# AMIN-like domain-containing protein and a nanobody: mutations across the interface

The most distinctive residue of this site is a proline on a strand of the target, a rigid, nonpolar side chain that can pack but has no polar group to offer. The target is the AMIN-like domain-containing protein from Streptomyces, and the sequence shown may be one domain of it. The binder is a nanobody of 116 residues. Every structure and every verdict on binding here is computed from a modelled interface; none is measured.

Target sequence: MPTARRALARFVAPAATALLATLVAAPAASAMPAGTIVETCDNICIDGVRAATHDGYDRIVFDLGTGTLPQVSITQSASPGYGMPSGETKNLAITGSSYLFAEFSPARAGDYAETNPVVKPFSLPTVKGVQYLYEQHSQPGFGISLNGPISRYNVFTLTSPNRVVIDIYR

Starting design: EVQLVESGGGLVQAGGSLRLSCAASGSISGVLGMGWYRQAPGKQRVVVASIYDTGVTFYSNSVKGRFTISRDNAKNTVYLQMNSLKPEDTAVYYCWLLKDDGGEYWGQGTQVTVSS

Predicted starting complex, target first:
């Protein structure tokens, strides 16, 4: 019986090492479910937003559903304030040094506010956060809070899958 | 570490009211906002209301005009006043805390049941 018996009795002893696994039961991941792609949106749905830093810029990506890509209008501002259709003035929840307000036309927010956090902080060098505002006349809007002054930015679309991209340079 | 302690859930008849509370403790520097999410049986967890350190509030369309969120910053406590309750408000309600670095924290949940 060559070395085969060396394992039997001594492998049972490592059961004491299993005492390291006092797992604190992590609560089941209560992460927000991924947004549902809504095929019923007139024109196209905005399904979500994400952002990441790159060398020399931060990139914001709006993930879109199927449909016709929207045009994107950008307004620059020094103030976090924006007007609601009700006539009320509101502020972005995340304040910064400067702001971009993006409006998609035509597009639909669909279930965005139900399935995504309205306010998304990103803690990137330039992009502090992105916030969904409201939709009026098939024109959903977002506010973007920035560190530092508005310098150069580029807005473009991609397909496969459909996306709107905003690159904000340092 | 952040701890969130919910209270105020229970059973109530339709048309009634409940007030939820959630107290935050532990590593609570840099809190950007607090709020409430809910999850009905067989459904995804969805936002109910949120409030931020700037005073900005958000309400889902299903609760506007019936629910009111408020915050006591000195106590690091968020409240949800739920009026005119309907059977479709039946869910587990979760306290939610957002830090300015994007960290999210969740309570254990409190059951709200609205009978017809």
């Amino acid at each position: 019986m060559p070395t085969a018996r060396r394992a039997l009795a001594r492998f049972v002893a490592p059961a004491a090492t299993a005492l390291l696994a006092t797992l604190v039961a992590a609560p089941a991941a209560s992460a927000m479910p991924a947004g549902t792609i809504v095929e019923t949106c007139d024109n196209i749905c905005i399904d979500g937003v994400r952002a990441a830093t790159h060398d020399g810029y931060d990139r914001i990506v709006f993930d879109l559903g199927t449909g016709t890509l929207p045009q994107v209008s950008i307004t620059q501002s020094a103030s976090p304030g924006y007007g609601m259709p009700s006539g009320e003035t509101k502020n972005l929840a995340i304040t910064g040094s400067s702001y971009l307000f993006a409006e998609f036309s035509p597009a639909r927010a669909g279930d965005y506010a139900e399935t995504n956090p309205v306010v998304k902080p990103f803690s990137l060098p330039t992009v502090k956060g992105v916030q969904y505002l409201y939709e009026q006349h098939s024109q959903p809007g977002f506010g973007i809070s920035l560190n530092g002054p508005i310098s150069r930015y580029n807005v473009f679309t991609l397909t496969s899958p459909n996306r709107v991209v905003i690159d904000i340079y340092r | 570490e952040v701890q969130l302690v919910e209270s105020g859930g229970g059973l109530v008849q339709a048309g009634g009211s409940l007030r939820l509370s959630c107290a935050a403790s532990g590593s609570i520097s840099g809190v950007l906002g607090m709020g409430w999410y809910r999850q009905a049986p067989g459904k995804q967890r969805v936002v109910v209301a949120s409030i931020y350190d700037t005073g900005v509030t958000f309400y889902s369309n299903s609760v506007k005009g019936r629910f009111t969120i408020s915050r006591d910053n000195a106590k690091n406590t968020v409240y949800l006043q739920m009026n005119s309750l309907k059977p479709e408000d039946t869910a587990v309600y979760y306290c939610w805390l957002l830090k300015d670095d994007g960290g999210e924290y969740w309570g254990q949940g409190t059951q709200v049941t609205v009978s017809s």

The proline is P121. In the starting design, binder residues L32 (CDR1) and L98 (CDR3) pack against it. Nearby, CDR2 residues Y52 and V56 pack on target A93, Y52 also reaches V119, and F58 packs on V118. The backbone of binder T57 hydrogen-bonds to K90, and the backbones of D100 and D101 in CDR3 hydrogen-bond to S123.

## Y52→D and V56→L

Both mutations fall in CDR2 of the starting design. Their predicted effect on the binder's hold on the target: much looser. The best design so far is unchanged. Y52 packs on A93 and V119, and V56 packs on A93; for the mutant, the model finds no dependable placement of either new side chain. D52 probably suits this nonpolar patch poorly, being small and charged where an aromatic ring sat. The share due to L56 remains unknown.

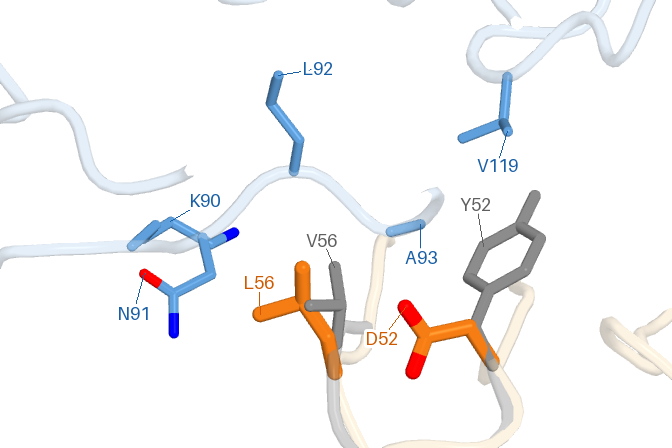
Y52→D and V56→L laid onto the earlier design's pose, with the old side chains gray, the new ones orange and target residues K90, N91, L92, A93 and V119 blue. Here and below, any dashes link polar atoms that lie close in one sampled model; the discussion ignores those that don't recur across predictions.

## F58→Q

This mutation is at the end of CDR2. In silico, the F58→Q mutant's affinity improves over the best design so far, and Q58 is carried forward. F58 only packs on V118. Q58 keeps that packing, and its side chain adds hydrogen bonds to the backbone of A113, N116 and V118. A likely reason for the gain is that a polar amide can satisfy backbone groups that a phenyl ring cannot. The pose also shifts: T54 now packs on A93, S60 hydrogen-bonds to E114 and W96 packs on P117, while Y52 and V56 lose A93.

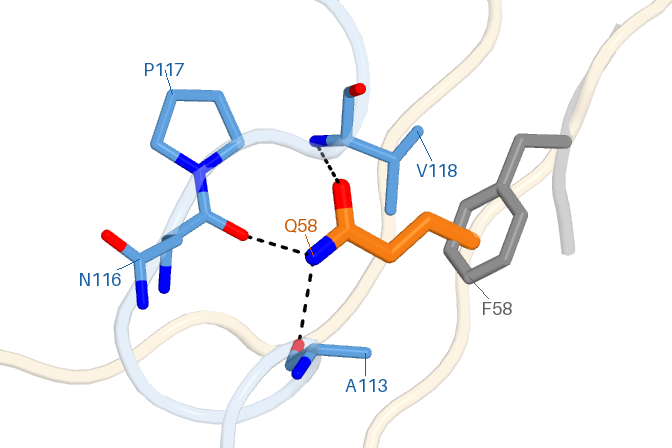
F58→Q beside target residues A113, N116, P117 and V118.

## G102→N

This mutation gives a CDR3 glycine a polar side chain. By the model's reckoning, the G102→N mutant is a weaker binder than the best design so far, so G102 stays. G102 makes only a marginal contact with P121. N102 packs on P121 and F122 and hydrogen-bonds to the backbone of F122, yet these additions come with a shifted pose. The contacts do not explain the loss; new local contacts are evidently not enough.

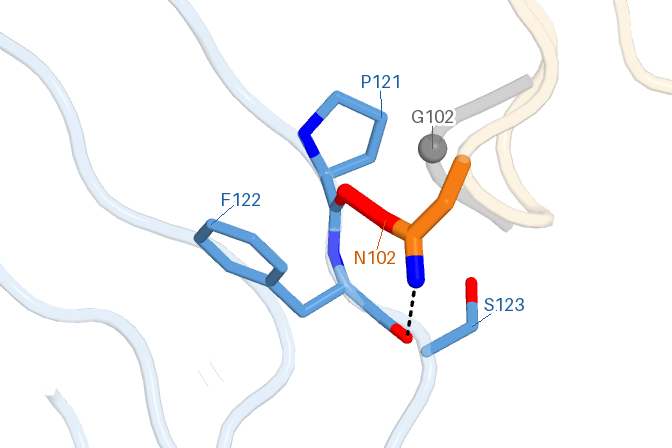
G102→N in its new pose with the old binder laid over it, beside target residues P121, F122 and S123.

## G103→P and Y105→S

These two mutations sit late in CDR3, where neither original residue has a lasting contact with the target. Predicted effect on the binder's hold: much looser, and neither mutation is kept. The model gives no reliable pose for P103 or S105. Proline is far more rigid than glycine, so a disturbed loop is a plausible cause, but the contacts cannot show it, nor separate the two mutations.

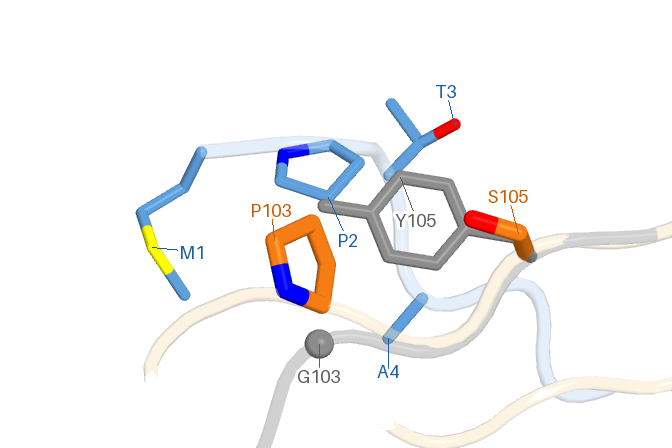
G103→P and Y105→S laid onto the earlier design's pose, with target residues M1, P2, T3 and A4.

## Y105→L

Here Y105 changes alone, from an aromatic side chain to an aliphatic one. In silico, the Y105→L mutant's affinity is about on par with the best design so far, which keeps Y105. Neither Y105 nor L105 holds a steady contact with the target, which fits the absence of a clear effect.

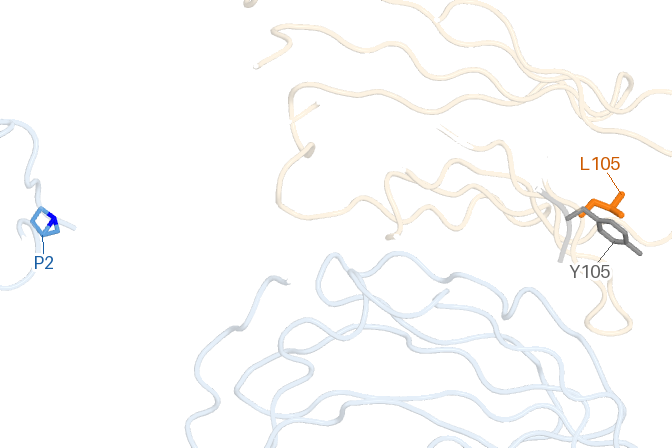
Y105→L beside target residue P2.

## E104→G and Y105→V

This mutant removes a charged side chain at 104 and places a small aliphatic one at 105. By the model's reckoning, it is a far weaker binder than the best design so far, and it is set aside. E104 and Y105 have no steady target contacts to lose, and the new residues have no trustworthy pose. The contacts therefore offer no explanation. Since L105 is tolerated, E104→G may matter more, but V105 is not tested alone.

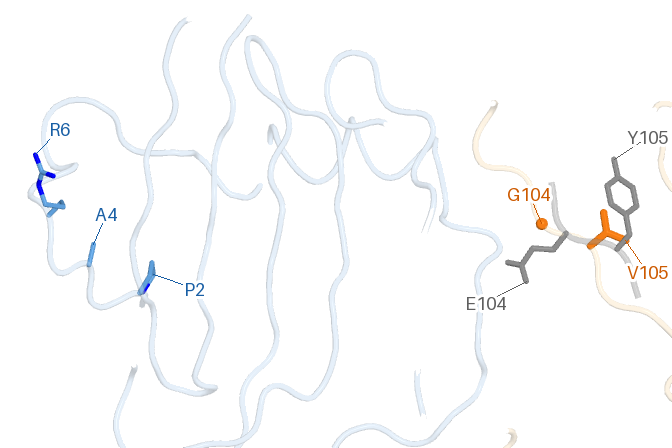
E104→G and Y105→V beside target residues P2, A4 and R6.

## L98→P

This mutation replaces the CDR3 leucine that packs on P121. Predicted effect on the binder's hold: much looser, so L98 remains. P98 has no dependable modelled position, and the packing by L98 cannot be counted on. Proline is smaller and more rigid than leucine, which probably makes it a poor substitute here.

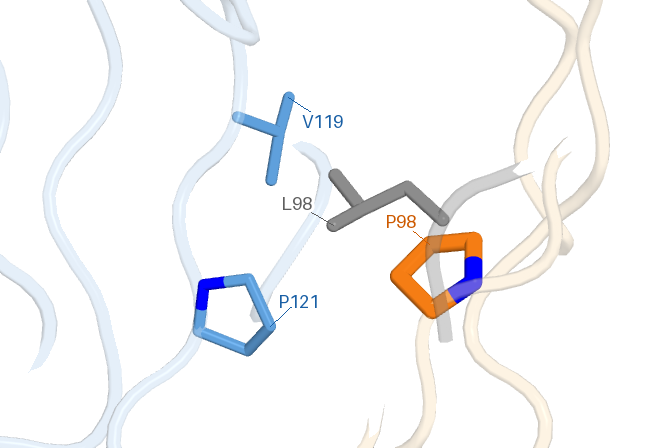
L98→P beside target residues V119 and P121.

## T54→Y and G103→S

One mutation enlarges a CDR2 side chain; the other adds a small polar one in CDR3. In silico, the mutant's affinity improves greatly over the best design so far, and both mutations are carried forward. T54 packs on A93 alone, whereas Y54 packs on N91, A93 and T95. The larger aromatic surface plausibly contributes. S103, like G103, has no steady target contact, though its share is not isolated. Elsewhere, L32 gains V119, V56 regains A93 and N61 packs on E114, while V47 loses a backbone hydrogen bond with E114.

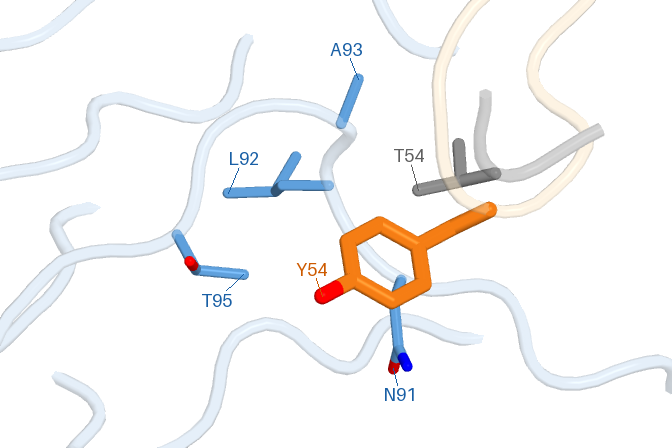
T54→Y beside target residues N91, L92, A93 and T95.

## L32→I and G102→N

The CDR1 leucine becomes its isomer, and N102 returns on the new background. By the model's reckoning, this mutant is a far weaker binder than the best design so far, which keeps L32 and G102. L32 packs on A93, I94, V119 and P121; I32 keeps only P121. N102 also packs on P121, but the pose shifts. Isoleucine's different shape may fill the pocket less well, although N102 is already unfavorable alone and the two effects are not separated.

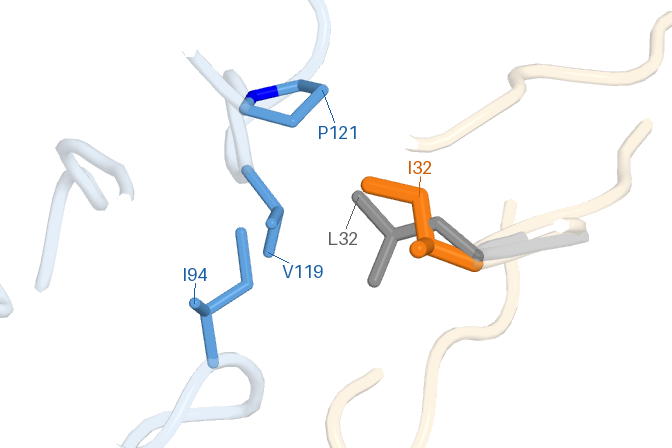
L32→I in its new pose with the old binder laid over it, beside target residues I94, V119 and P121.

## D53→N and D100→E

The first mutation removes a negative charge in CDR2; the second lengthens an acidic side chain in CDR3. Predicted effect on the binder's hold: tighter, and both N53 and E100 are carried forward. The direct contacts barely change: residue 53 still packs on A93, and the backbone of residue 100 still hydrogen-bonds to S123. The backbone of G55 gains a hydrogen bond to K90, which may help. Neither mutation can claim the gain by itself.

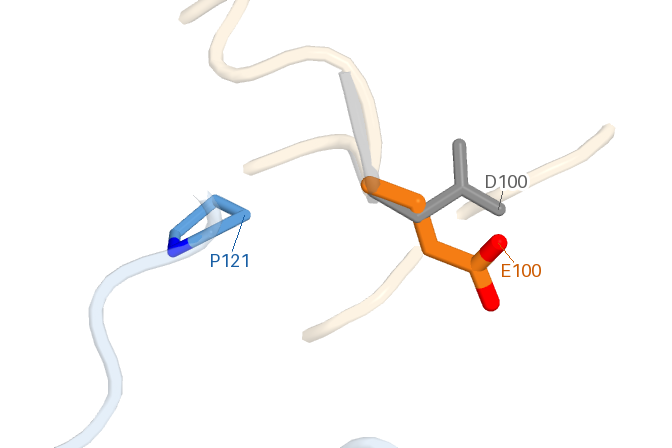
D100→E beside target residue P121.

## N53→V and L98→Y

This mutant puts an aliphatic side chain at 53 and an aromatic one at 98. In silico, its affinity declines sharply relative to the best design so far, so N53 and L98 stay. V53 still packs on A93, and Y98 packs on P117 as well as P121. With the pose shifted, however, L32 loses A93 and Y54 loses N91 and T95. These losses outside the mutated positions plausibly outweigh the added contact, but the two mutations remain entangled.

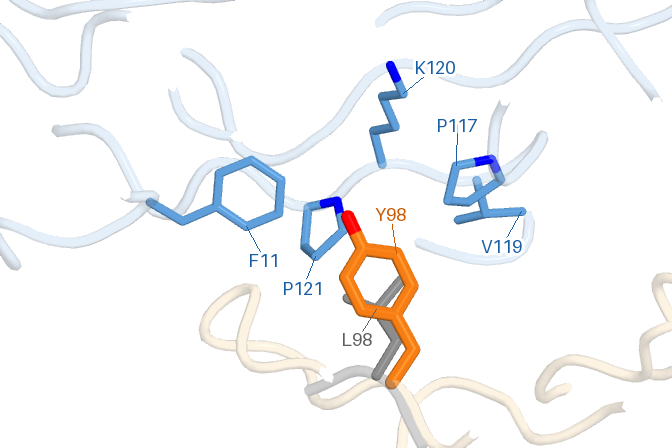
L98→Y beside target residues F11, P117, V119, K120 and P121.

## L98→W

Now position 98 changes alone, to the largest aromatic side chain. By the model's reckoning, the L98→W mutant is a far weaker binder than the best design so far, and L98 is retained. W98 packs on P117, K120 and P121, more than L98 touches. Yet the pose shifts, V47 loses E114, Y52 loses V118 and the backbone of G55 loses its hydrogen bond to K90. The likely problem is bulk that displaces the rest of the interface.

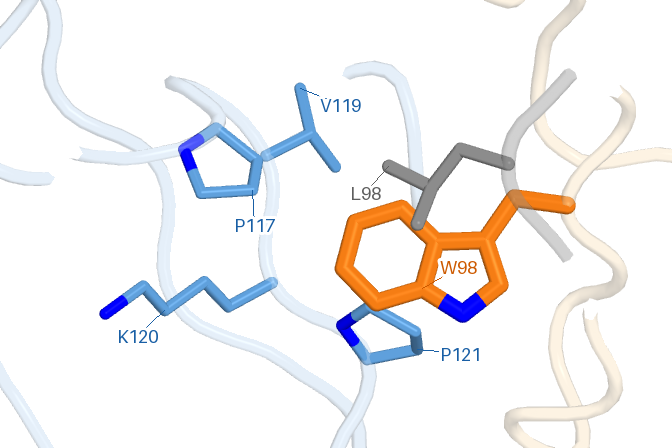
L98→W beside target residues P117, V119, K120 and P121.

## Y52→L and N53→L

Two neighboring CDR2 residues both become leucine. Predicted effect on the binder's hold: much looser, with neither mutation kept. Y52 packs on V118 and V119, and N53 on A93; neither leucine has a dependable modelled pose. Losing the aromatic ring at 52 is a possible cause, but the pair does not show which position matters more.

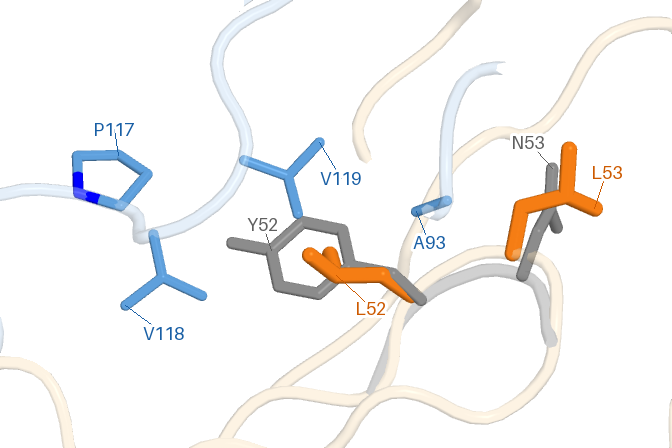
Y52→L and N53→L laid onto the earlier design's pose, with target residues A93, P117, V118 and V119.

## L32→F and Y54→N

An aromatic ring enters CDR1 while one leaves CDR2. In silico, this mutant's affinity declines sharply relative to the best design so far, which stays as it is. F32 keeps I94, V119 and P121 but loses A93; N54 keeps A93 but loses N91 and T95. The pose shifts, N53 and V56 lose packing, and the backbone of G55 loses its hydrogen bond to K90. The smaller N54 plausibly costs packing surface, though F32 may be equally responsible.

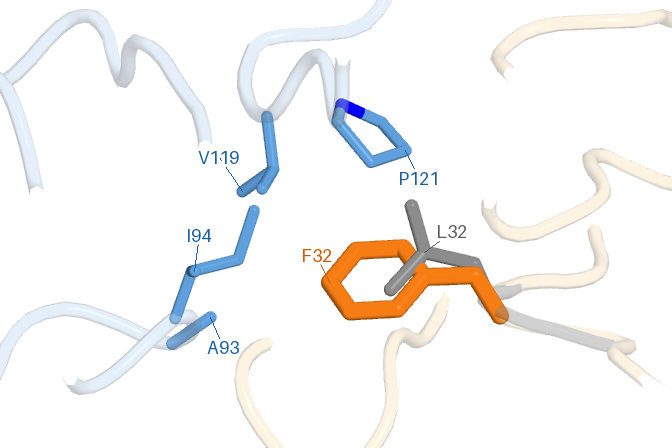
L32→F in its new pose with the old binder laid over it, beside target residues A93, I94, V119 and P121.

## L32→G

This mutation strips the side chain from position 32. By the model's reckoning, the L32→G mutant is a far weaker binder than the best design so far, so L32 stays. G32 keeps only a marginal contact with A93, in place of packing on A93, I94, V119 and P121. The loss of nonpolar surface is the probable reason. New contacts, including a hydrogen bond from Y54 to N91, do not compensate.

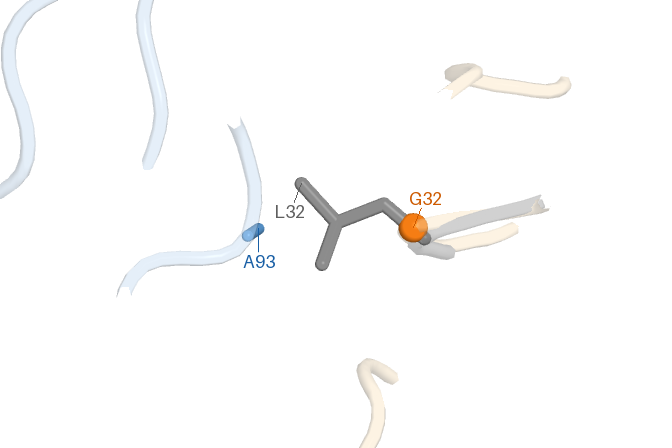
L32→G in its new pose with the old binder laid over it, beside target residue A93.

## The final design

The best design overall is the one carrying F58→Q, T54→Y, G103→S, D53→N and D100→E. It is predicted to bind far more strongly than the starting design, and its modelled interface is confident.

Final design: EVQLVESGGGLVQAGGSLRLSCAASGSISGVLGMGWYRQAPGKQRVVVASIYNYGVTQYSNSVKGRFTISRDNAKNTVYLQMNSLKPEDTAVYYCWLLKEDGSEYWGQGTQVTVSS

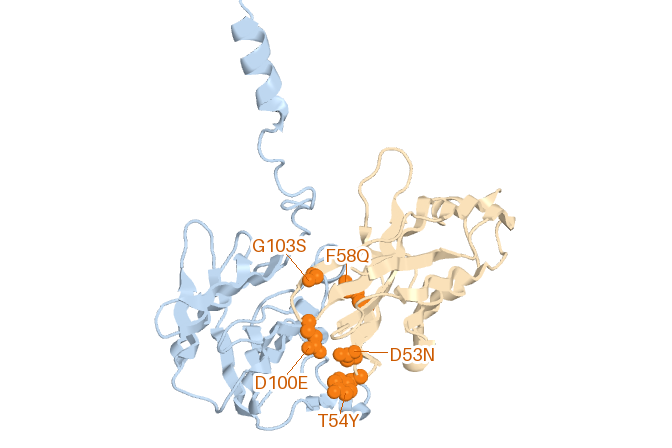
The whole final complex, with the target pale blue, the binder pale orange and the side chains that differ from the start shown as orange spheres.

## What this target wants from a binder

The predictions favor a nonpolar core flanked by polar contacts. Leucine is the best residue tried at 32, where it packs on target A93, I94, V119 and P121; glycine alone fails there, while isoleucine and phenylalanine fail only in company. Leucine also suits 98 against P121: proline and tryptophan each fail alone, and extra contacts do not rescue the larger ring.

In CDR2, the predictions favor tyrosine at 52 and 54, although the evidence at both comes from paired mutations. Glutamine at 58 has the clearest support, pairing side-chain hydrogen bonds to the target backbone with packing on V118. Asparagine at 53 is favored over the valine and leucine tried, again only in pairs.

In CDR3, glycine at 102 is preferable to asparagine. Glutamate at 100 and serine at 103 belong to successful pairs, but their own value is unproven. Position 105 accepts leucine, while proline at 103 and glycine at 104 are best avoided, with the caution that neither is tested alone. Above all, a new contact is worth little if gaining it shifts the pose and costs the contacts around it.